The target is a protein from the SCCmec staphylococcal cassette region of isolate CMFT106 (Staphylococcaceae).

Target sequence: MRMCLSGSSFDDNLKHNIYFHPAEKRGYSFKPIEYIGLYKDKAIKAIGKVDKVIVTEINESSLSLKTVYPVGTELSIDEYEIVKNKIMVLGKEKWTNLLNEPHYYYLIEDFIETDYKKISKGGSMGVKYFNVNEILNRDCLTTEQIAKELCNKDWE

Starting minibinder sequence: QDMKDMSEFELANVKQNMIDDFGDYFSAEQIAKIFNAFATNVEFEEGMELTPEELKAKYQAIEAAQ

In silico complex, binder last:
């Protein structure tokens, strides 16, 4: 699970089942990850299974989508239009830079709410990686099962 | 590579996380000053964590420079 910061975007992430970051900053590259955890209020408050990762291209007044994960996959025509509409709505209503520069978008099956609390005094200011199977001492769990079990755990 | 500006998305997320995580220790005005000092430098790295003590030290340094 990659823990990602969501202090301002949490509701947008849940509503659209999406997470995003710039494609052209500090060697920000796509990473094959199974889960995204949304960090807010000194906790991971949601977990979602990553379905696909796309990158946008901006050509003058047009925005196009390219699938980067899984390799060799494409969005269907319907998926493409749904995702493009989500990006346009998010960019017009709040996140203007989505329309002005390339971003990676992690398309999530469903974000499931959880409460995996950080009990130390420090607040997280960057991404962090968690091994969910190791934390829960189990494997082969569904996203819903992981979310339920994480409510009974804490991290430092 | 040193990048001065974070994206609009990253800046908004970090700022609100700081307000929520440290609101018991600092006023919104103090957090805004600390955040603005961070926003001029690209220091939000993987695994980065800040404590209330570290934030207090940064705030005191900002005030001492005025």
């Amino acid at each position: 699970m990659r823990m990602c910061l969501s202090g301002s975007s949490f509701d947008d992430n849940l509503k659209h089942n999406i997470y995003f970051h710039p494609a052209e900053k500090r060697g920000y590259s796509f990473k094959p990850i199974e889960y995204i955890g949304l960090y807010k209020d000194k906790a991971i408050k949601a977990i979602g299974k990553v379905d696909k990762v796309i990158v946008t291209e901006i050509n003058e007044s047009s925005l196009s989508l390219k699938t980067v994960y899984p390799v060799g996959t494409e969005l269907s025509i319907d998926e493409y239009e749904i995702v493009k509409n989500k990006i346009m709505v998010l960019g017009k209503e709040k996140w203007t830079n989505l329309l002005n520069e390339p971003h990676y978008y992690y398309l999530i099956e469903d974000f499931i709410e959880t409460d995996y609390k950080k009990i130390s005094k420090g607040g997280s200011m960057g991404v962090k990686y968690f091994n969910v199977n190791e934390i829960l001492n189990r494997d082969c769990l569904t996203t819903e099962q992981i979310a339920k079990e994480l409510c009974n755990k804490d991290w430092e | 590579q040193d990048m001065k500006d974070m994206s609009e998305f990253e800046l908004a997320n970090v700022k609100q996380n700081m307000i929520d995580d440290f609101g018991d220790y600092f006023s919104a005005e103090q957090i805004a000053k600390i955040f603005n000092a961070f926003a001029t430098n690209v220091e939000f790295e993987e695994g980065m964590e800040l404590t209330p003590e570290e934030l207090k030290a940064k705030y005191q340094a900002i005030e001492a420079a005025q």

All structures here are predicted, and effects on binding are judged from the computed interfaces rather than measured.

The first mutant combines S7I, A12P and N13M in the binder and ranks far lower than the starting design. Originally, binder S7 rests on target P22, A12 rests on target W95, and N13 hydrogen-bonds to the target backbone at L5, G7, S8 and S9. The mutant cannot be placed reliably, so its contacts are unknown. Proline may distort the first helix, and methionine cannot reproduce the bonds of an amide, but neither effect is isolated.

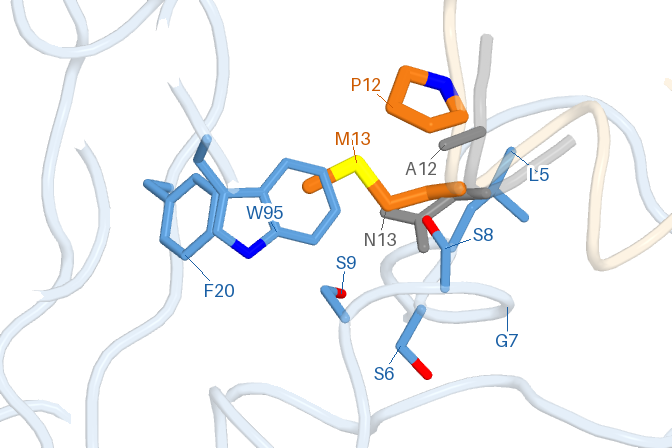
N13M and A12P near target L5 to S9 and W95, with old side chains in gray, new ones in orange and target residues in blue. Here and below, any dashes link polar atoms that lie close in one sampled model; the text counts only contacts that most of the models share.

Changing a binder loop through E46F, M48H and E49S is predicted to be very harmful. Position 46 leaves target V127 and Y129 for M125, while H48 keeps the backbone bond to M125 but loses the packing that methionine supplied. The salt bridge from position 49 to target K118 becomes a hydrogen bond. Together these shifts probably loosen the loop's hold.

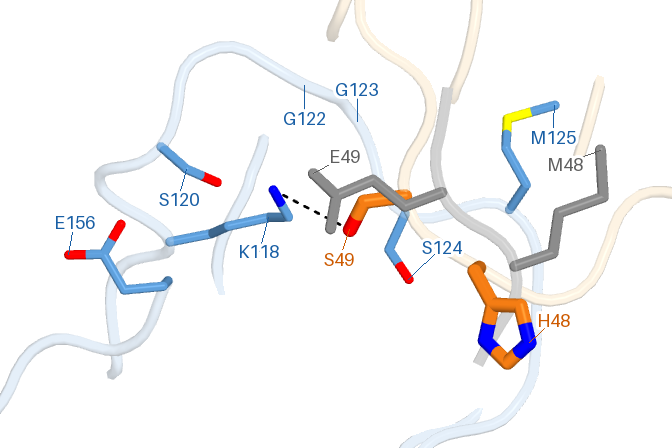
E49S and M48H with target K118, S120 and G122 to M125.

With M3Y, E46W and G47Y, the binder is less likely to bind, by the model. Position 3 has little contact in either form, but W46 gives up target V127 and Y129, and Y47 loses glycine's backbone hydrogen bond to V127. Binder F22 and M48 also come away from target M125, suggesting that the loop accommodates these large rings poorly.

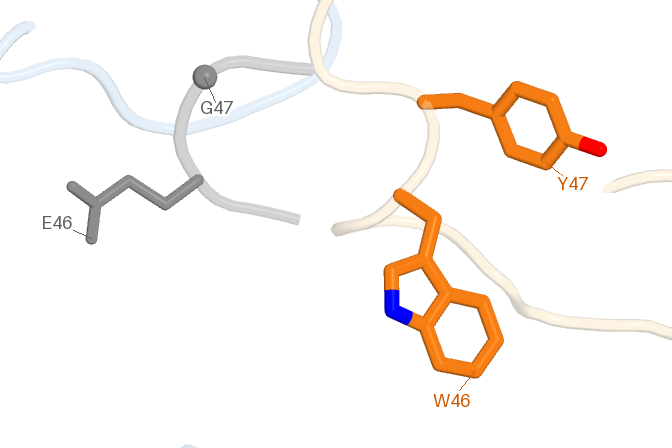
E46W and G47Y, with the old binder superimposed on the new pose.

The mutant carrying E43W, F44M and E49Q ranks far lower. Binder F44 lay against target M125, whereas M44 and its neighbor W43 only graze the target. Q49 trades the salt bridge with target K118 for a hydrogen bond to S124. Elsewhere, binder E10 loses its bond to target Y28 and F22 leaves M125, losses that a few new contacts apparently fail to offset.

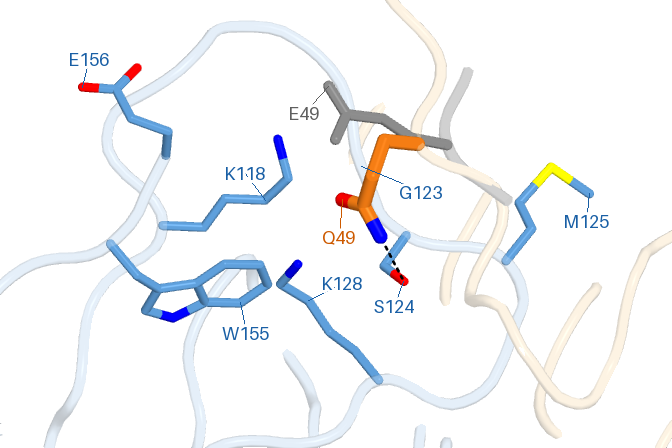
E49Q with target K118, S124, M125 and E156.

Together, M3Y, N13F and M18G make binding much less likely, by the model, and no dependable binding arrangement emerges. Phenylalanine removes the amide with which binder N13 held the target backbone. Glycine removes the side chain that M18 laid on target M125, and it also tends to destabilize helices. Either could account for the result.

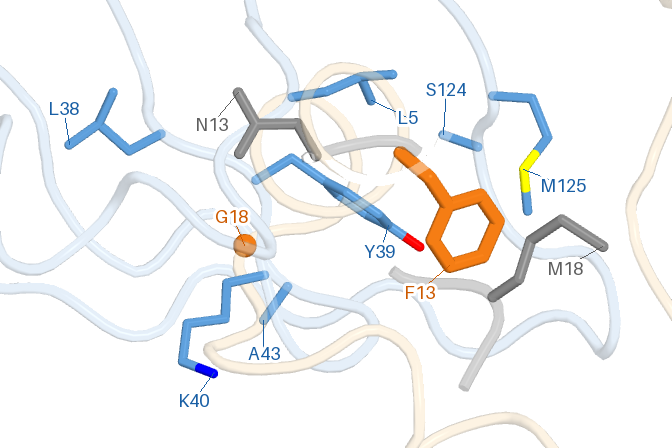
N13F and M18G near target L5, Y39 and M125, with the mutant superimposed on the earlier design's pose.

The single change D20R, in the first helix, is predicted to be very harmful. Aspartate forms a salt bridge with target K40 while lying near the like-charged D41; arginine pairs with D41 and lies near K40. The exchange looks even, so these contacts do not explain the size of the penalty.

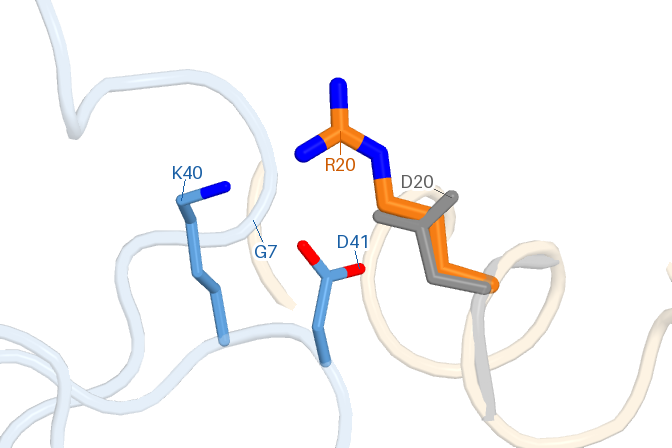
D20R beside target G7, K40 and D41.

F9H, near the start of the same helix, ranks higher and replaces the starting design as the current lead. Phenylalanine sat among target S9, Y19, F20 and W95. Histidine stays against F20 and W95, reaches P22 and adds a hydrogen bond to the F20 backbone. The site seems to suit a ring that can both pack and satisfy a polar group.

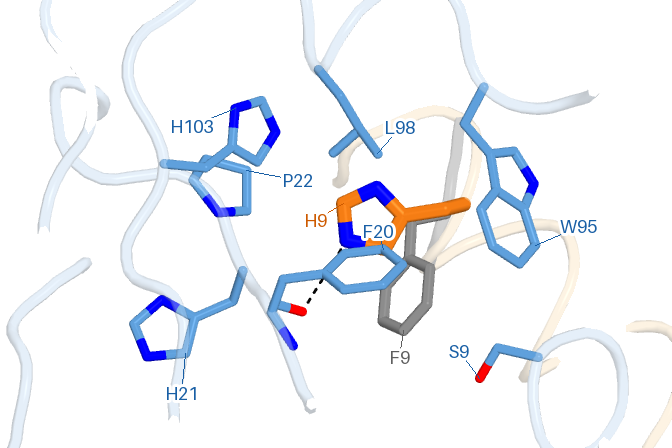
F9H among target S9, F20, P22 and W95.

Adding N13D to the current lead is predicted to be harmless but brings no gain, so asparagine stays. Aspartate retains hydrogen bonds to target S8 and S9 and contact with L5 and S6, though it loses the bonds to the L5 and G7 backbone. A short polar side chain of similar shape appears to preserve enough of the fit.

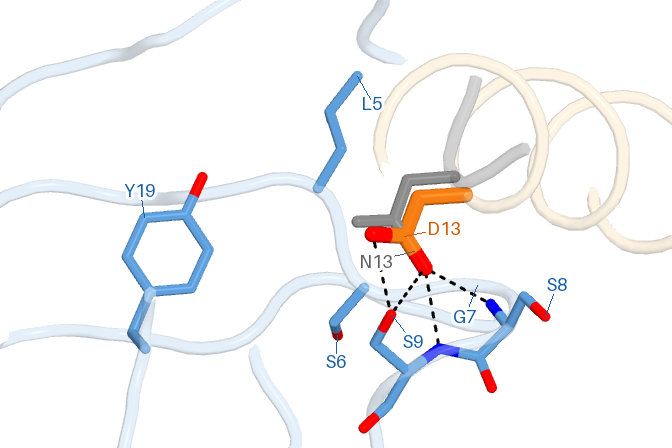
N13D with target L5 to S9 and Y19.

The combination of E8P, I19L and F22Y is predicted to be helpful, and all three changes pass into the current lead. Binder E8 only brushed the target, whereas P8 settles against target N97 from the start of the helix, where proline is generally well tolerated. F22 lay against target G123, and the added hydroxyl lets Y22 hydrogen-bond to that residue's backbone. Position 19 makes no lasting contact in either form, while binder Y25 gains one with target K121. No single change can be given the credit.

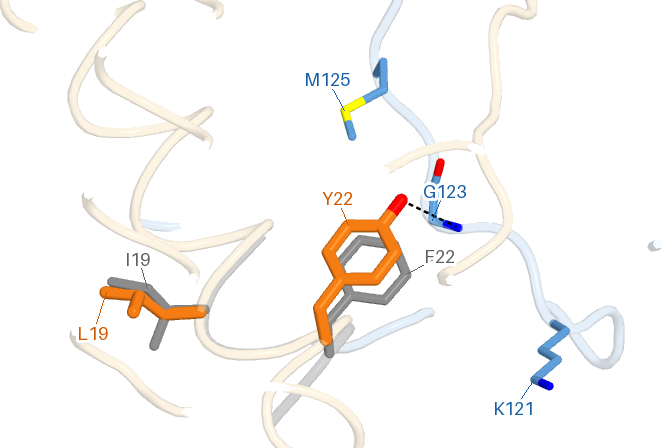
F22Y and I19L with target K121, G123 and M125.

A mutant with E10D, E49Q and E53D ranks about level with the current lead and is not retained. Binder D10 still hydrogen-bonds to target Y28. Q49 replaces the salt bridge to target K118 with hydrogen bonds to K118, S120 and the E156 backbone, while the shorter D53 loses the salt bridge to target K121. The gains and losses may roughly cancel.

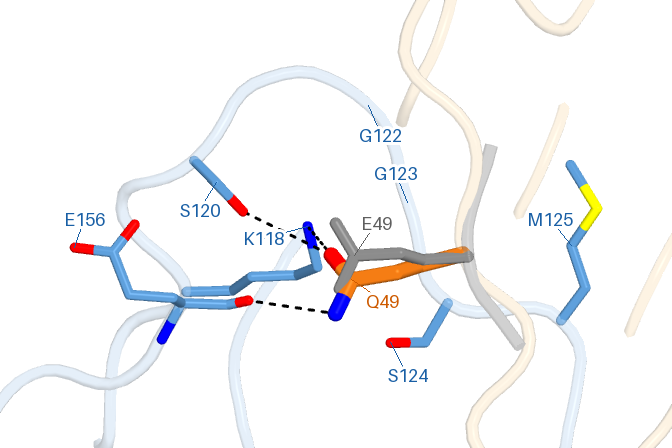
E49Q with target K118, S120 and E156.

Introducing N13E, D21E and E43V leaves the binder much less likely to bind, by the model. E13 still bonds to the target backbone from G7 to S9, but no longer at L5. E21 keeps its bond to target Y39 and switches its backbone partner from K42 to S124, while position 43 remains out of steady contact. Binder H9 and N17 lose their bonds to target F20 and G7, respectively, so the longer side chains may be displacing the helix.

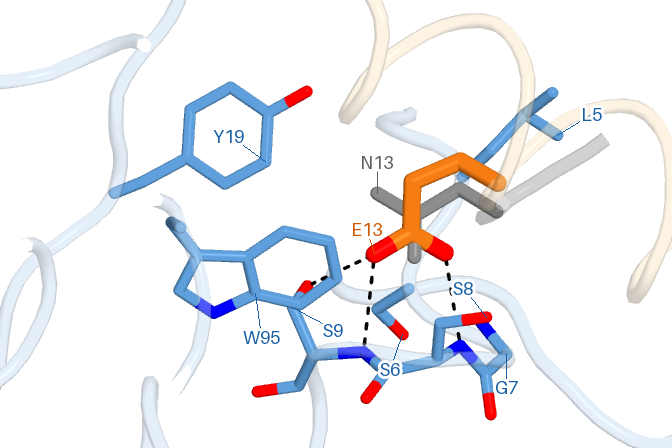
N13E near target L5 to S9, Y19 and W95.

D21E alone ranks lower than the current lead. Its backbone bond again moves from target K42 to S124, binder N17 again releases target G7, and binder Q16 and Y25 lose contact with target S8 and K121. One extra methylene seems enough to disturb the neighboring contacts. The penalty is smaller than in the preceding mutant, suggesting that N13E or E43V adds harm there, more plausibly N13E given its place in the interface.

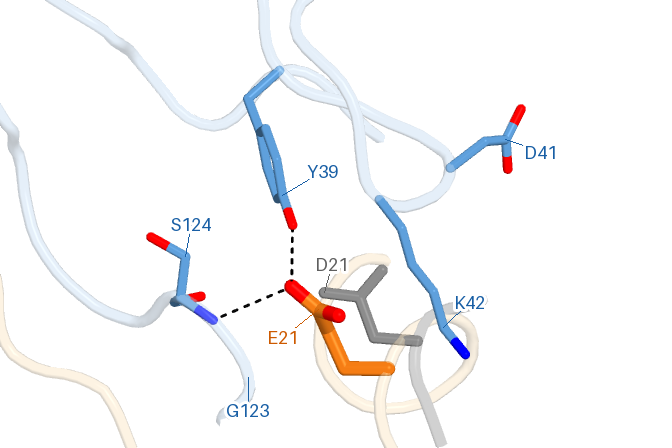
D21E with target Y39, K42, G123 and S124.

P8E, H9M and Y25D are jointly predicted to be harmful. The restored glutamate only skims target N97, and D25 loses the contact that tyrosine made with target K121. Methionine at position 9 still lies against target F20 and W95 but lacks histidine's bond to the backbone. This agrees with the value of a polar ring there, although the other changes may contribute.

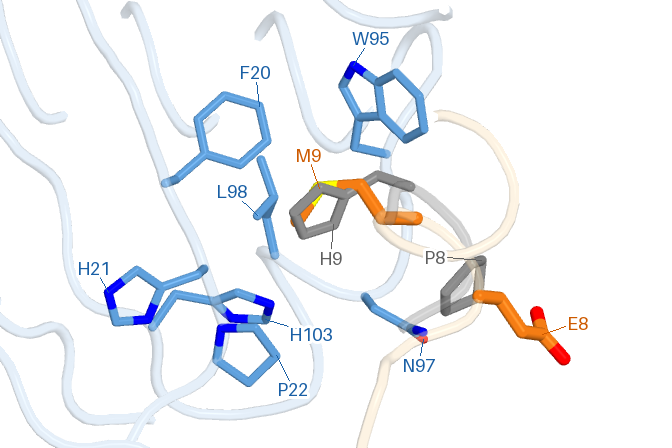
H9M and P8E near target F20, W95 and N97.

At the binder's N terminus, Q1D leaves the ranking essentially unchanged and is not carried forward. Glutamine touched and hydrogen-bonded to target Y28, whereas aspartate makes only a glancing contact with R26. The terminal contact with Y28 therefore appears dispensable.

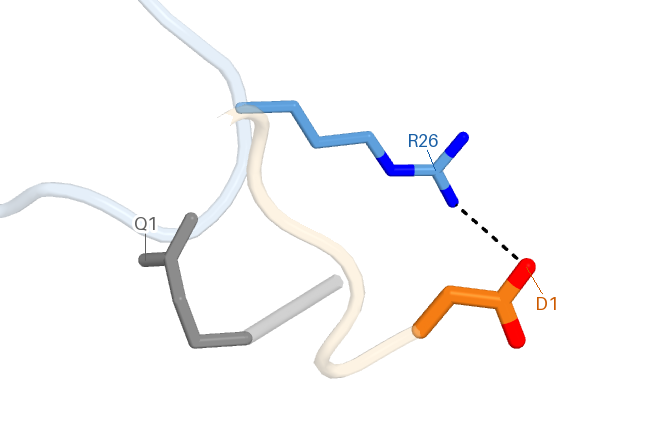
Q1D beside target R26, with the old binder superimposed on the new pose.

The mutant with A12I, N13H and E46N ranks far lower. In the current lead, binder A12 sits against target W95, N13 bonds to the target backbone around G7, and E46 meets target Y129. The mutant's placement is too uncertain to show what replaces these contacts. Crowding at positions 12 and 13 is a plausible cause, consistent with the other mutants that enlarge residue 13, though each of those also carries additional changes.

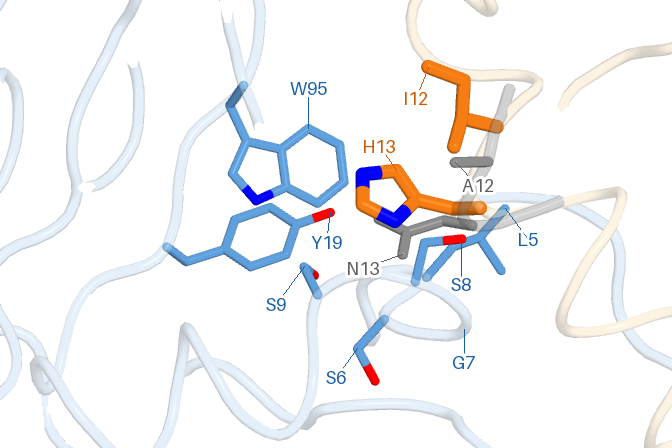
N13H and A12I with target L5 to S9, Y19 and W95.

L50V is predicted to be harmless, and with no advantage to the change, leucine remains. Both residues touch target M125 and form a main-chain hydrogen bond with G123. That bond needs no particular side chain, and the smaller aliphatic group seems to supply adequate packing.

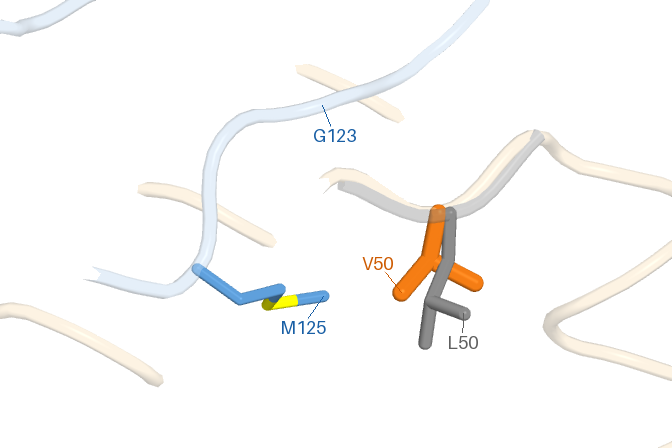
L50V beside target G123 and M125.

With F44I in the same loop, the binder is more likely to bind, by the model, and this mutant becomes the current lead. Isoleucine lies against target M125 just as phenylalanine did. A compact, branched side chain may fit more comfortably, but the contacts themselves do not explain the gain.

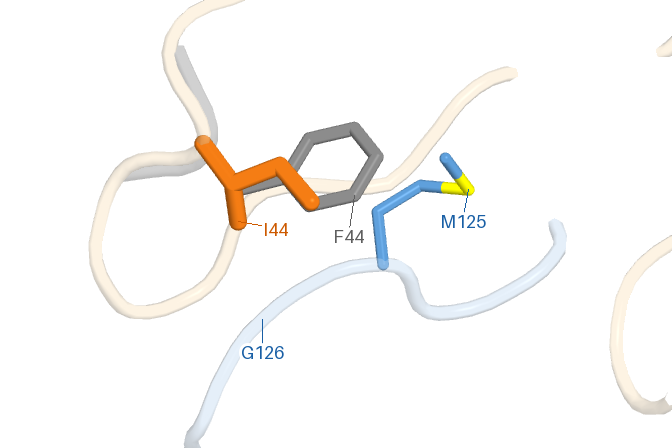
F44I beside target M125 and G126.

D21E, applied to the lead that now contains I44, is predicted to be harmful and is set aside. As before, glutamate keeps the bond to target Y39 but exchanges K42 for S124, while binder Q16, N17 and Y25 lose their respective contacts with target S8, G7 and K121. The recurrence supports a preference for the shorter reach of aspartate.

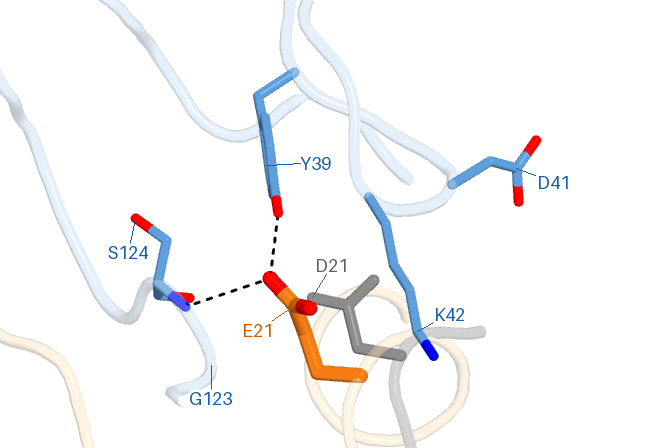
D21E among target Y39, D41, K42, G123 and S124.

The best design overall carries E8P, F9H, I19L, F22Y and F44I. It ranks far higher than the starting design, and its interface is predicted with confidence.

Final sequence: QDMKDMSPHELANVKQNMLDDYGDYFSAEQIAKIFNAFATNVEIEEGMELTPEELKAKYQAIEAAQ

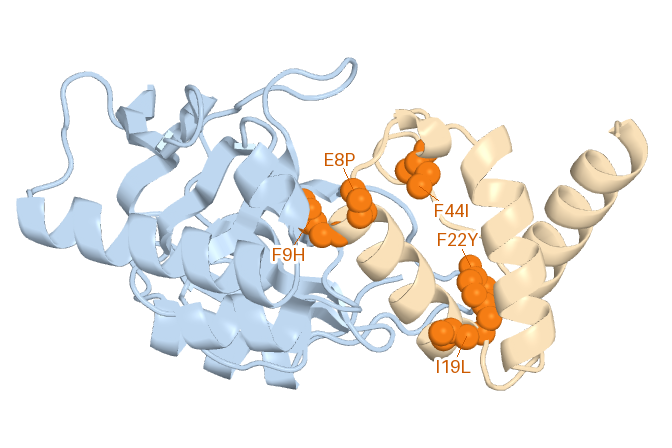
The whole final complex, with the target in pale blue, the binder in pale orange and side chains that differ from the start as orange spheres.

Against this target, the predictions favor a first helix whose polar side chains reach the target's backbone at the right distance. Histidine suits binder position 9, where it packs by target F20 and W95 and bonds to the F20 backbone. Position 13 favors a short polar residue, asparagine or aspartate, facing target L5 to S9. Aspartate is preferred to arginine at position 20, although its salt bridge to target K40 is absent from the final model, and to glutamate at position 21, beside target Y39 and K42. Binder P8 against target N97 and Y22 bonded to target G123 are favored as part of a combination.

The other main part of the interface is a binder loop that lies along target G123 to V127, held by main-chain hydrogen bonds from G47, M48 and L50. Here the predictions favor hydrophobic side chains around target M125, supplied by binder M18, F38, I44 and M48, with isoleucine ranking above phenylalanine at 44. Binder positions 1, 10, 49, 50 and 53 tolerate certain conservative changes. The predictions argue against lengthening residue 21 or reversing the charge at 20 and, on the less direct evidence of combined changes, against enlarging residues 12 and 13, putting proline or glycine within the first helix, or placing large rings at positions 46 to 48.